A leucine on a short target helix was the most distinctive residue of this site, with much of the starting binder's fourth helix gathered around it. Beside it lay a glutamate, a tyrosine and a glycine-threonine-threonine loop. The target was a GST N-terminal domain-containing protein from Thermofilaceae, possibly a single domain of it, and the binder was an 82-residue minibinder.

Target sequence: MFKRNGAVGILFVDGGEESKRLLTKFSVSKLLEKLKVVDVSKNGLRGWLLLEYGTTEVPLLVTEDAVLSDPKSIEEYVEKLRKQ

Starting binder: NEEDENVSYSPAARRRLIRRLARLTYRLFRSKKYSGGRAKAGKRLYKGMSARQLQQKIIRQLEIMSDNELHGVGKRLVQMLQ

Backbone model:
């Protein structure tokens, strides 16, 4: 069970290059603060992620109304948060 | 409350465990209990895949886990499939 700490979504990441790219992009554009970031390579969270969302592959964005596993879809969603 | 255990499997035991976990995970993904955010991610994971293709994909994802993580997946699968 996930809790949203005032964020609009939870971004699951690891140390992989795609995760780093998105984190940098969202940090530079000040959008990262709208998200809760969870590193699944720590505390054994990959198993939990597999069973809760069907994949260990990250980056993964979970929001109230979406579960996005495609980096391009994640970027598009987060960019829309800028216009709010 | 989660229980942590330190486990270590022989290579053969680990392979057998992963294949069993993959079958159980596949069964979970096809279960009507598997809904909400889980269903959305699962649908993207296996869109267009045969049962064999999906099980192989699950195996690859389990193979990157530690022995402790595999043990935990097994315990959680039992709970979720009850």
């Amino acid at each position: 069970m996930f809790k949203r700490n005032g964020a609009v979504g939870i971004l699951f990441v690891d140390g992989g290059e795609e995760s780093k790219r998105l984190l940098t992009k969202f940090s530079v554009s000040k959008l990262l603060e709208k998200l809760k970031v969870v590193d699944v390579s720590k505390n054994g969270l990959r198993g939990w992620l597999l069973l809760e969302y069907g994949t260990t592959e990250v980056p993964l964005l979970v929001t109230e109304d979406a579960v996005l596993s495609d980096p391009k879809s994640i970027e598009e969603y987060v960019e829309k948060l800028r216009k709010q | 409350n989660e229980e942590d255990e330190n486990v270590s499997y022989s290579p053969a035991a680990r392979r057998r465990l992963i294949r069993r976990l993959a079958r159980l995970t596949y069964r979970l993904f096809r279960s009507k209990k598997y809904s909400g955010g889980r269903a959305k991610a699962g649908k993207r994971l296996y869109k267009g895949m045969s049962a064999r293709q999906l099980q192989q994909k699950i195996i690859r994802q389990l193979e990157i886990m530690s022995d402790n993580e595999l043990h935990g997946v097994g315990k959680r699968l039992v709970q979720m499939l009850q």

The structures and binding outcomes here are all predictions, with no affinity measurements behind them. At the start, binder Val73, Arg76, Leu77 and Met80 surrounded that leucine, target Leu51, while binder Arg38 and Arg76 formed salt bridges with target Glu52. Each design below applied substitutions to the working design, meaning the best binder up to that point.

## Positions 34 and 57

Changing tyrosine 34 to phenylalanine and lysine 57 to glutamate lowered predicted affinity. Tyr34, in a binder loop, had hydrogen-bonded to the backbone of target Leu51 and Gly54, and phenylalanine lacks its hydroxyl. Lys57 on helix 3 had grazed target Glu57, so a glutamate there may have met repulsion. The variant could not be placed reliably on the target, leaving both explanations tentative.

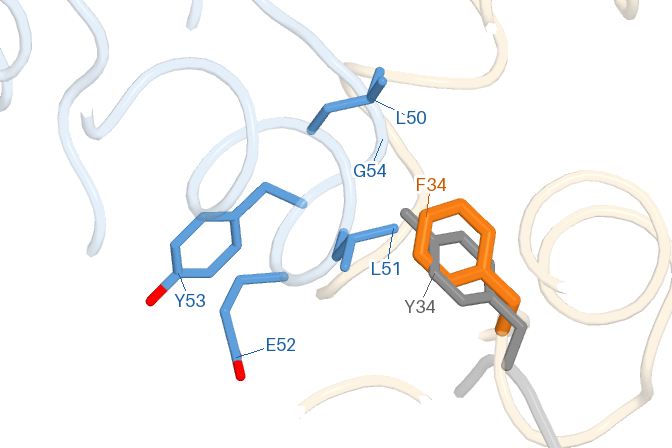
Tyrosine 34 to phenylalanine, with the old side chain in gray, the new one in orange and target Leu50 through Gly54 in blue. These views use one predicted model apiece and draw its polar contacts as dashes; a bond that most other predictions lack is treated as absent in the text.

## Positions 38 and 77

With arginine 38 to methionine and leucine 77 to arginine, the design was expected to be a weaker binder. Arg38 on helix 2 had paired with target Glu52, and Leu77 on helix 4 had rested against target Leu51. No dependable model of the complex emerged, but removing a salt bridge and putting a charge beside a hydrophobic residue were both plausible costs.

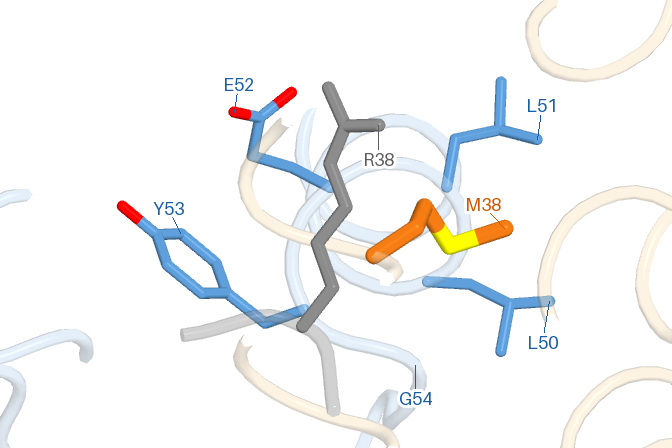
Arginine 38 to methionine, shown with target Leu50 through Gly54.

## Positions 37 and 42

Glycine 37 to leucine and glycine 42 to valine, both on helix 2, made predicted binding much stronger. Gly37 had only skimmed the target, whereas Leu37 lay against target Asp65, Ala66 and Val67. Val42 stayed at the margin, near target Tyr53 and Gly54. Elsewhere, binder Arg44 gained a hydrogen bond to the backbone of target Val67, and binder Arg76 reached target Trp48.

The leucine probably filled unused space, and replacing flexible glycines may also have steadied the helix, though the two contributions could not be separated. This became the working design.

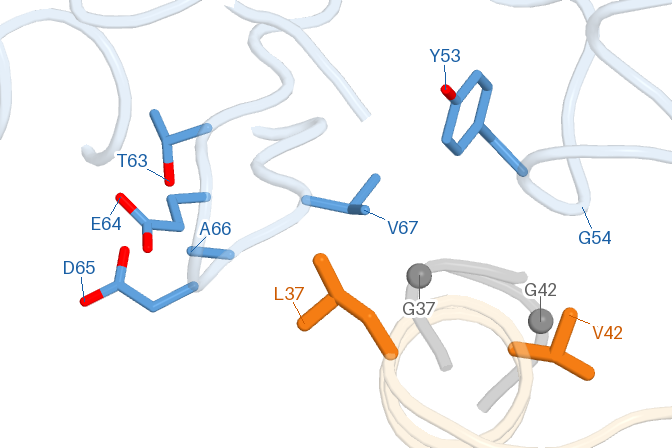
Glycine 37 to leucine and glycine 42 to valine, with target Tyr53, Gly54 and Thr63 through Val67.

## Positions 44 and 72

Predicted affinity was higher after arginine 44 to lysine and glycine 72 to arginine. On helix 2, Lys44 gave up the hydrogen bond to target Val67. On helix 4, Arg72 brushed target Gly44, where the glycine had made no lasting contact. Binder Glu69 gained hydrogen bonds to the backbone of target Arg46 and Gly47, while binder Met65 slipped off target Leu50. The substituted residues' own contacts did not explain the gain, which may have been indirect. Both substitutions were carried forward.

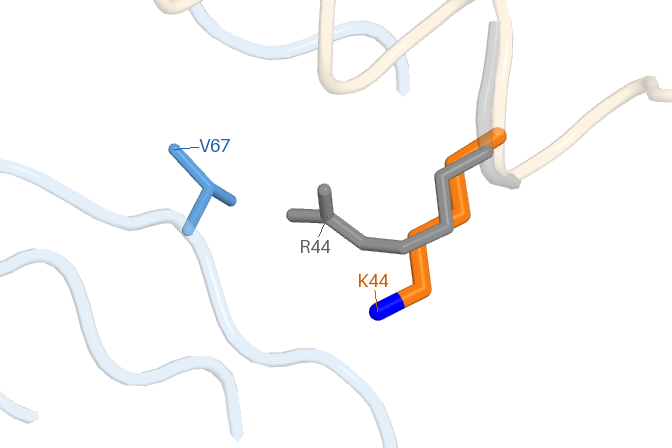
Arginine 44 to lysine, shown with target Val67.

## Positions 45 and 80

Leucine 45 to serine together with methionine 80 to leucine was predicted to be damaging. On helix 2, Ser45 traded packing against target Thr55 for a hydrogen bond to the backbone of target Gly54. Leu80 on helix 4 touched target Leu51, as the methionine had. The new polar contact may have been poor compensation for lost nonpolar surface, and the working design stayed as it was.

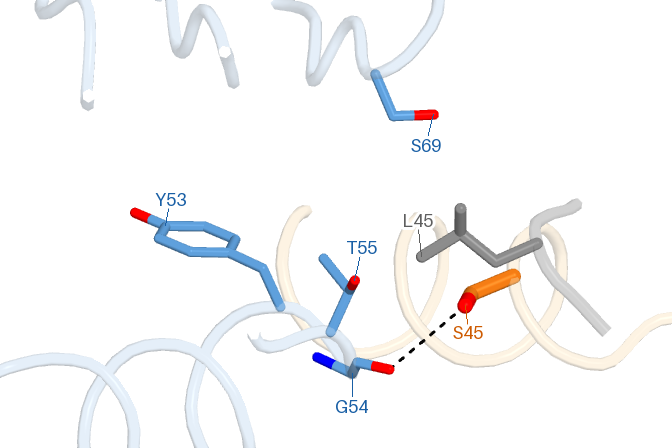
Leucine 45 to serine, with target Tyr53, Gly54, Thr55 and Ser69.

## Positions 57 and 69

Lysine 57 to asparagine and glutamate 69 to aspartate gave weaker predicted binding. Glu69 on helix 4 had leaned on target Gly44 and Gly47 and hydrogen-bonded to the backbone of target Arg46 and Gly47. Aspartate has the same charge but is a methylene shorter, and it apparently fell short, merely grazing target Gly44. Asn57 also lost the lysine's faint contact with target Glu57.

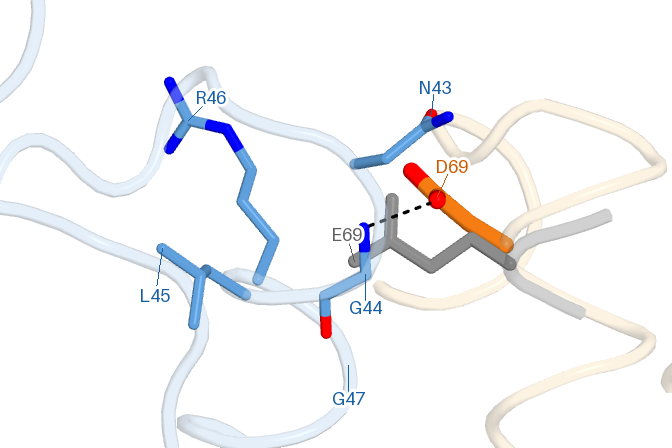
Glutamate 69 to aspartate, alongside target Asn43 through Gly47.

## Positions 61 and 65

The design with glutamine 61 to histidine and methionine 65 to leucine was expected to be a stronger binder. Gln61 on helix 3 had hydrogen-bonded to target Thr55 and Thr56. His61 kept the bonding to Thr56 and spread its packing across target Leu50, Thr55, Thr56 and Glu57, suggesting that a flat, polar ring suited this loop. In the binder loop after helix 3, Leu65 added target Arg46 to the methionine's contact with Gly47.

Binder Leu45 and Tyr46 also settled against target Gly54, and Tyr34 bonded to the backbone of target Glu52, although Glu69 let go of target Gly47. The substitutions shared the credit, and both joined the working design.

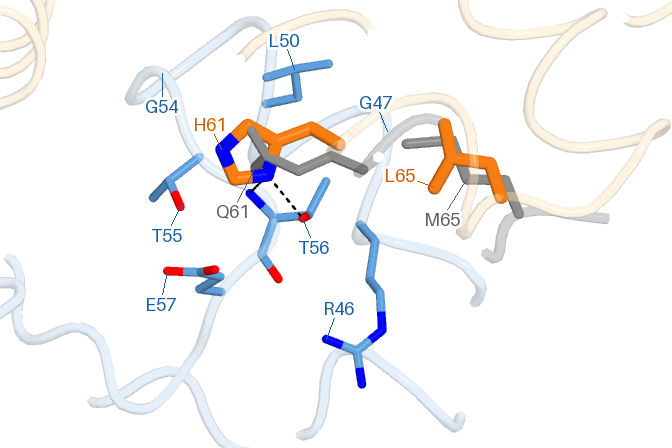
Glutamine 61 to histidine and methionine 65 to leucine, with target Arg46, Gly47, Leu50 and Gly54 through Glu57.

## Positions 45 and 77

Predicted affinity was lower with leucine 45 to histidine and leucine 77 to alanine. His45 kept contact with target Thr55 but lost Gly54. Ala77 still touched target Leu51, though a methyl group offers far less surface than a leucine. Poorer hydrophobic packing at either position could have been responsible.

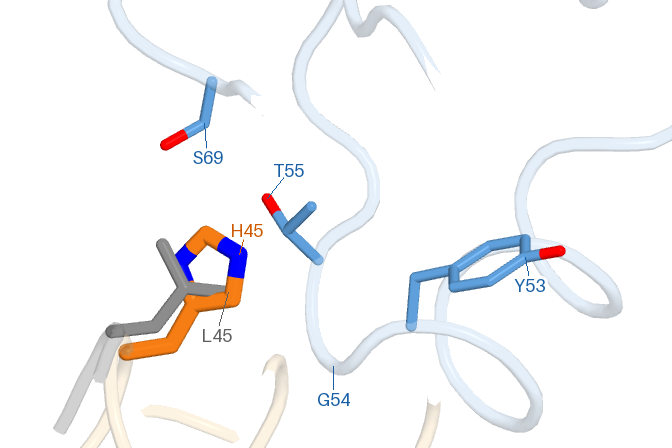
Leucine 45 to histidine, with target Tyr53, Gly54, Thr55 and Ser69.

## Positions 72 and 77

Arginine 72 to serine plus leucine 77 to tyrosine was predicted to be highly damaging. Ser72 lost the light touch on target Gly44. Tyr77 remained against target Leu51, but binder Val73 came away from that residue. Binder Tyr34 also lost its bond to target Glu52, and Arg38 its contact with target Tyr53. The larger ring may have crowded its neighbours out of position.

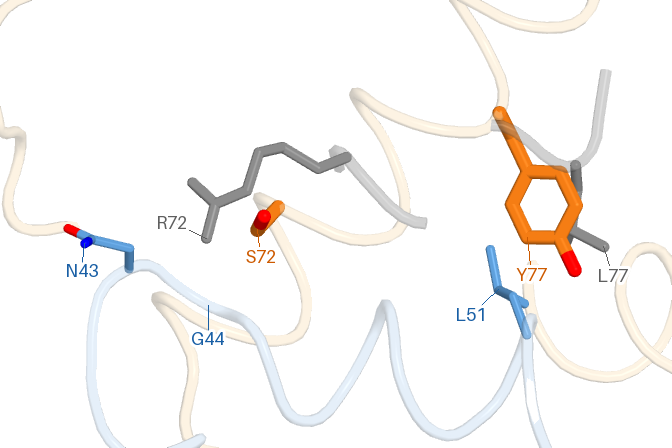
Leucine 77 to tyrosine and arginine 72 to serine, with target Asn43, Gly44 and Leu51.

## Positions 34 and 64

After tyrosine 34 to lysine and isoleucine 64 to threonine, predicted binding was weaker. Tyr34's hydrogen bonds to the backbone of target Leu51 and Glu52 gave way to a glancing contact with Leu51. Lysine can donate hydrogen bonds, but its flexible chain probably positioned the donor less well than a rigid ring. Position 64 on helix 3 was peripheral before and after.

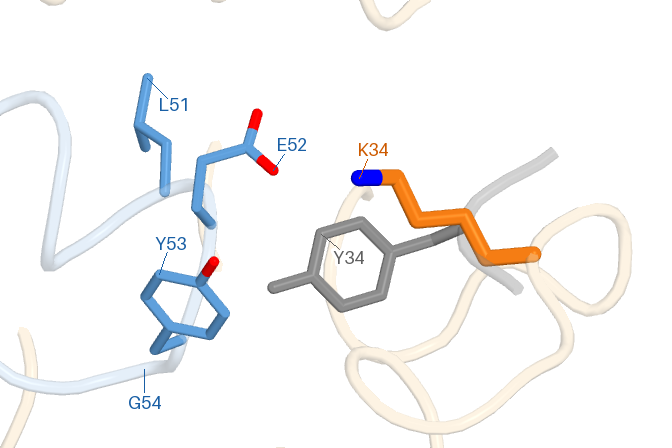
Tyrosine 34 to lysine, shown with target Leu51 through Gly54.

## Positions 34 and 77

Pairing tyrosine 34 to lysine with leucine 77 to alanine lowered predicted affinity. Here Lys34 made no persistent contact in place of the tyrosine's hydrogen bonds, and Ala77 presented a smaller surface to target Leu51. Binder Val42 gained packing against target Tyr53, which apparently did not make up the difference.

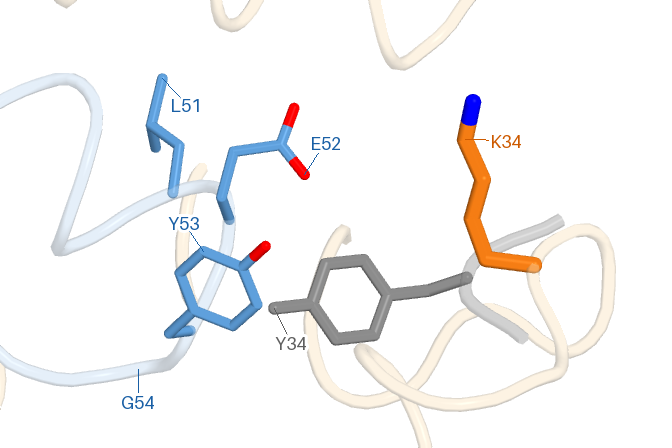
Tyrosine 34 to lysine, with target Leu51, Glu52, Tyr53 and Gly54.

## Positions 29 and 34

Phenylalanine 29 to serine and tyrosine 34 to phenylalanine made predicted binding much weaker. Phe29 on helix 1 had covered target Gly54, which serine did not reach. Phe34 kept the ring but lost the hydrogen bonds to the target backbone. The losses spread, with binder Leu28, Leu45 and Arg76 leaving target Leu51, Gly54 and Trp48, respectively. The original aromatic pair may have braced the surrounding interface.

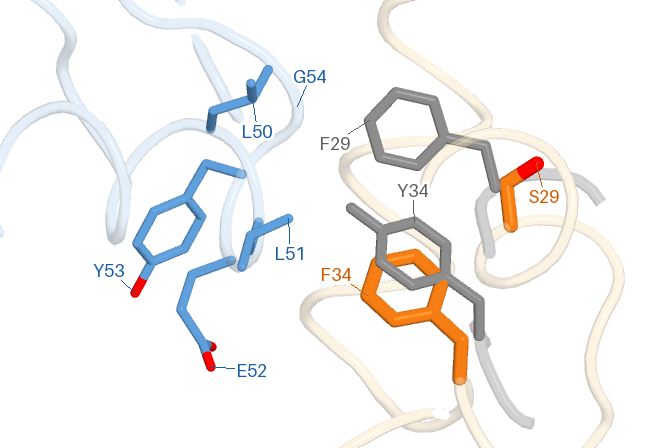
Tyrosine 34 to phenylalanine and phenylalanine 29 to serine, with target Leu50 through Gly54.

## Positions 34 and 61

Tyrosine 34 to proline with histidine 61 to tyrosine was predicted to be damaging. Proline has no hydrogen-bond donor, and it made no stable contact with the target. Tyr61 covered the same residues as the histidine but bonded to target Thr55 instead of Thr56. Either change in hydrogen bonding could have contributed.

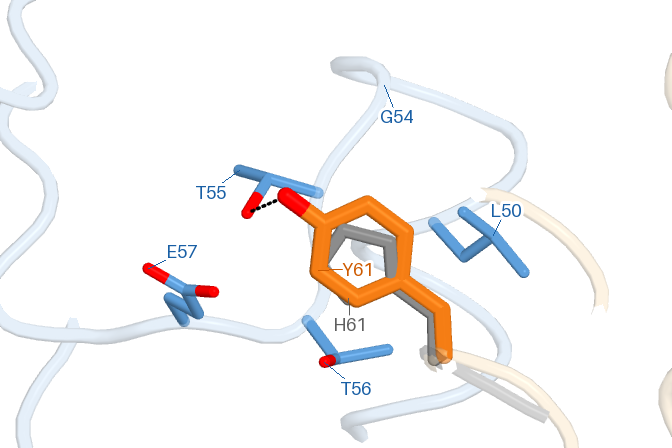
Histidine 61 to tyrosine, with target Leu50 and Gly54 through Glu57.

## Positions 61 and 77

With histidine 61 to asparagine and leucine 77 to valine, the design was expected to be a weaker binder. Asn61 hydrogen-bonded to target Thr55 and Thr56 but no longer packed against Thr55 or Glu57. The shorter Val77 stayed on target Leu51 while binder Leu28 left it, and Tyr34 lost its bond to target Glu52. Ample hydrogen bonding at position 61 seemingly could not offset these losses.

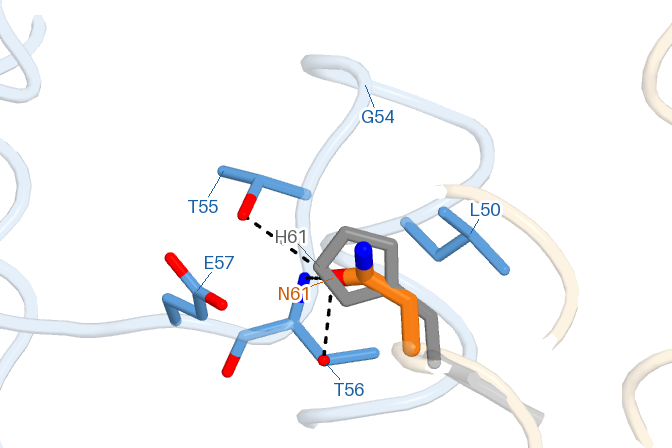
Histidine 61 to asparagine, with target Leu50 and Gly54 through Glu57.

## Positions 25 and 28

Predicted affinity was much lower after threonine 25 to tyrosine and leucine 28 to tyrosine. Both original helix 1 residues had rested on target Leu51. Tyr25 packed against target Leu50 and Leu51 and bonded to their backbone, while Tyr28 lost touch with the target. Binder Tyr34 lost its bonds to target Leu51 and Glu52, so the added bulk may have displaced it.

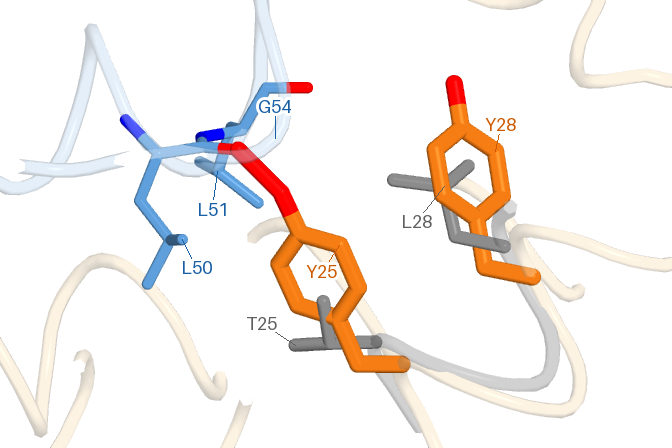
Threonine 25 to tyrosine and leucine 28 to tyrosine, with target Leu50, Leu51 and Gly54.

## Positions 61 and 77 revisited

Combining histidine 61 to tyrosine with leucine 77 to valine weakened predicted binding. Tyr61 again exchanged the hydrogen bonding to target Thr56 for a bond to Thr55. Val77 still met target Leu51, but binder Leu45 came off target Thr55. Each substitution had already appeared in a design with lower predicted affinity, but neither had been tried alone.

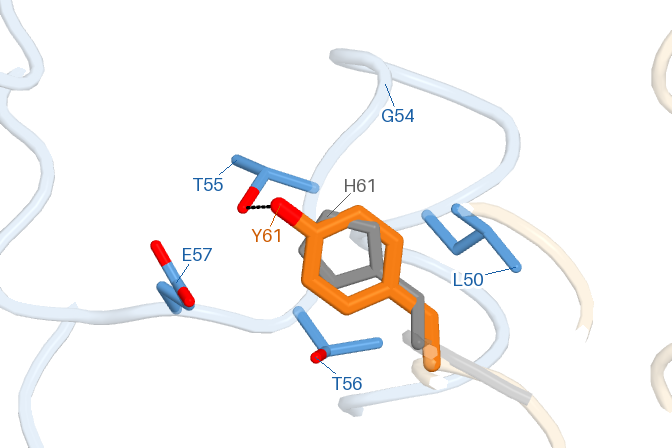
Histidine 61 to tyrosine, alongside target Leu50, Gly54, Thr55, Thr56 and Glu57.

## Positions 45 and 77 revisited

Leucine 45 to asparagine and leucine 77 to tryptophan were together predicted to be severely damaging. Binder Leu45 had covered target Gly54 and Thr55, and Leu77 had adjoined target Leu51. The variant yielded no trustworthy bound arrangement, so its contacts were unknown. A polar amide at one position and an oversized ring at the other may have spoiled both patches.

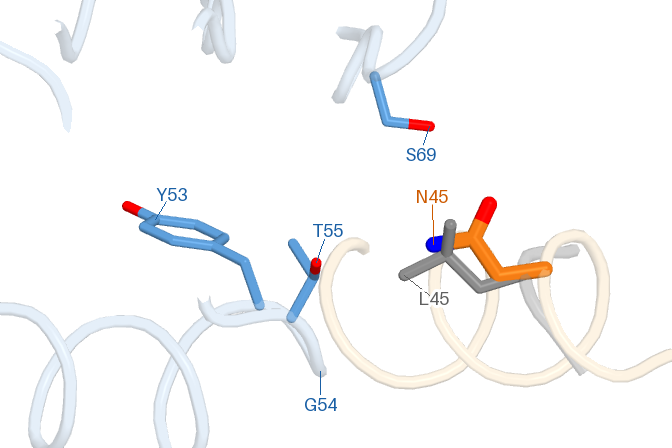
Leucine 45 to asparagine, with target Tyr53, Gly54, Thr55 and Ser69.

## Positions 29 and 46

With phenylalanine 29 to valine and tyrosine 46 to histidine, the design was expected to be a much weaker binder. His46 on helix 2 preserved the tyrosine's packing and hydrogen bond at the backbone of target Gly54, but Val29 no longer reached that glycine. Binder Leu37 also lost target Asp65 and Ala66, and Tyr34 lost its bond to target Glu52. As with serine at position 29, losing the ring was a plausible but unisolated cause.

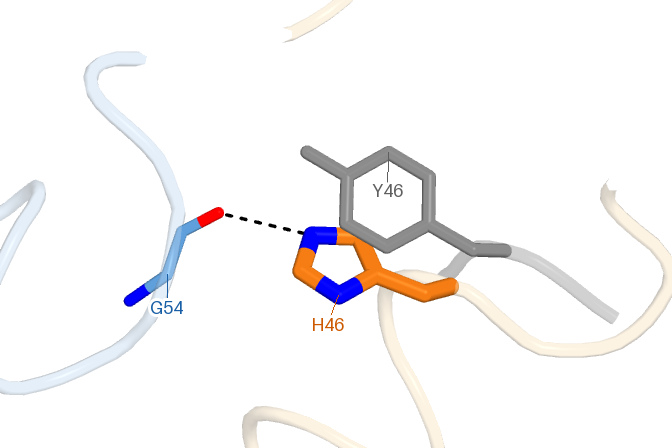
Tyrosine 46 to histidine, shown with target Gly54.

## What the predictions favored

The best design overall was the one completed by glutamine 61 to histidine and methionine 65 to leucine. It also carried Leu37, Val42, Lys44 and Arg72. Its interface was confidently modelled, and its predicted affinity was much higher than that of the starting binder.

Best design: NEEDENVSYSPAARRRLIRRLARLTYRLFRSKKYSGLRAKAVKKLYKGMSARQLQQKIIRHLEILSDNELHRVGKRLVQMLQ

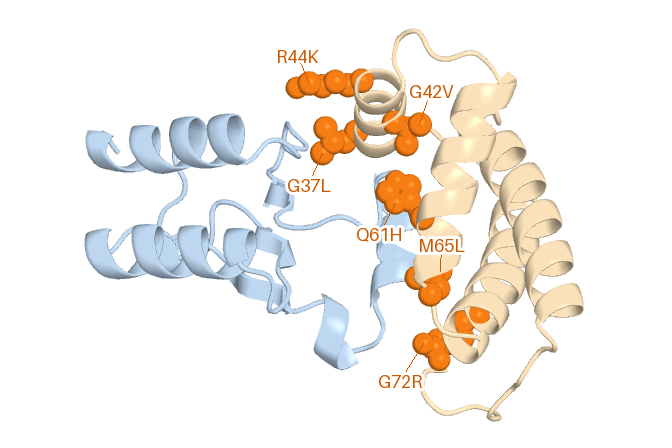
The whole final complex, with the target in pale blue, the binder in pale orange and side chains that differ from the start as orange spheres.

Because substitutions came in pairs, preferences at single positions remain inferences. Around target Leu51, the predictions favored a close-fitting, largely nonpolar cradle of binder Thr25, Leu28, Val73, Leu77 and Met80, with Arg38 and Arg76 supplying positive charge for target Glu52. Target Gly54, having no side chain, left room for binder Phe29, Leu45 and Tyr46 to lie against the backbone. Position 34 appeared to need tyrosine, whose ring holds a hydroxyl within reach of the target backbone.

Toward the edges, the predictions favored leucine at 37 over target Asp65 through Val67, a compact hydrogen-bonding ring at 61 beside target Thr56, leucine at 65 against target Arg46 and Gly47, and the reach of glutamate at 69. They disfavored designs that replaced Tyr34, shrank Phe29, made position 45 polar, or put tyrosines at 25 and 28. At position 77, every design with a smaller, aromatic or charged side chain had lower predicted affinity than its parent with leucine.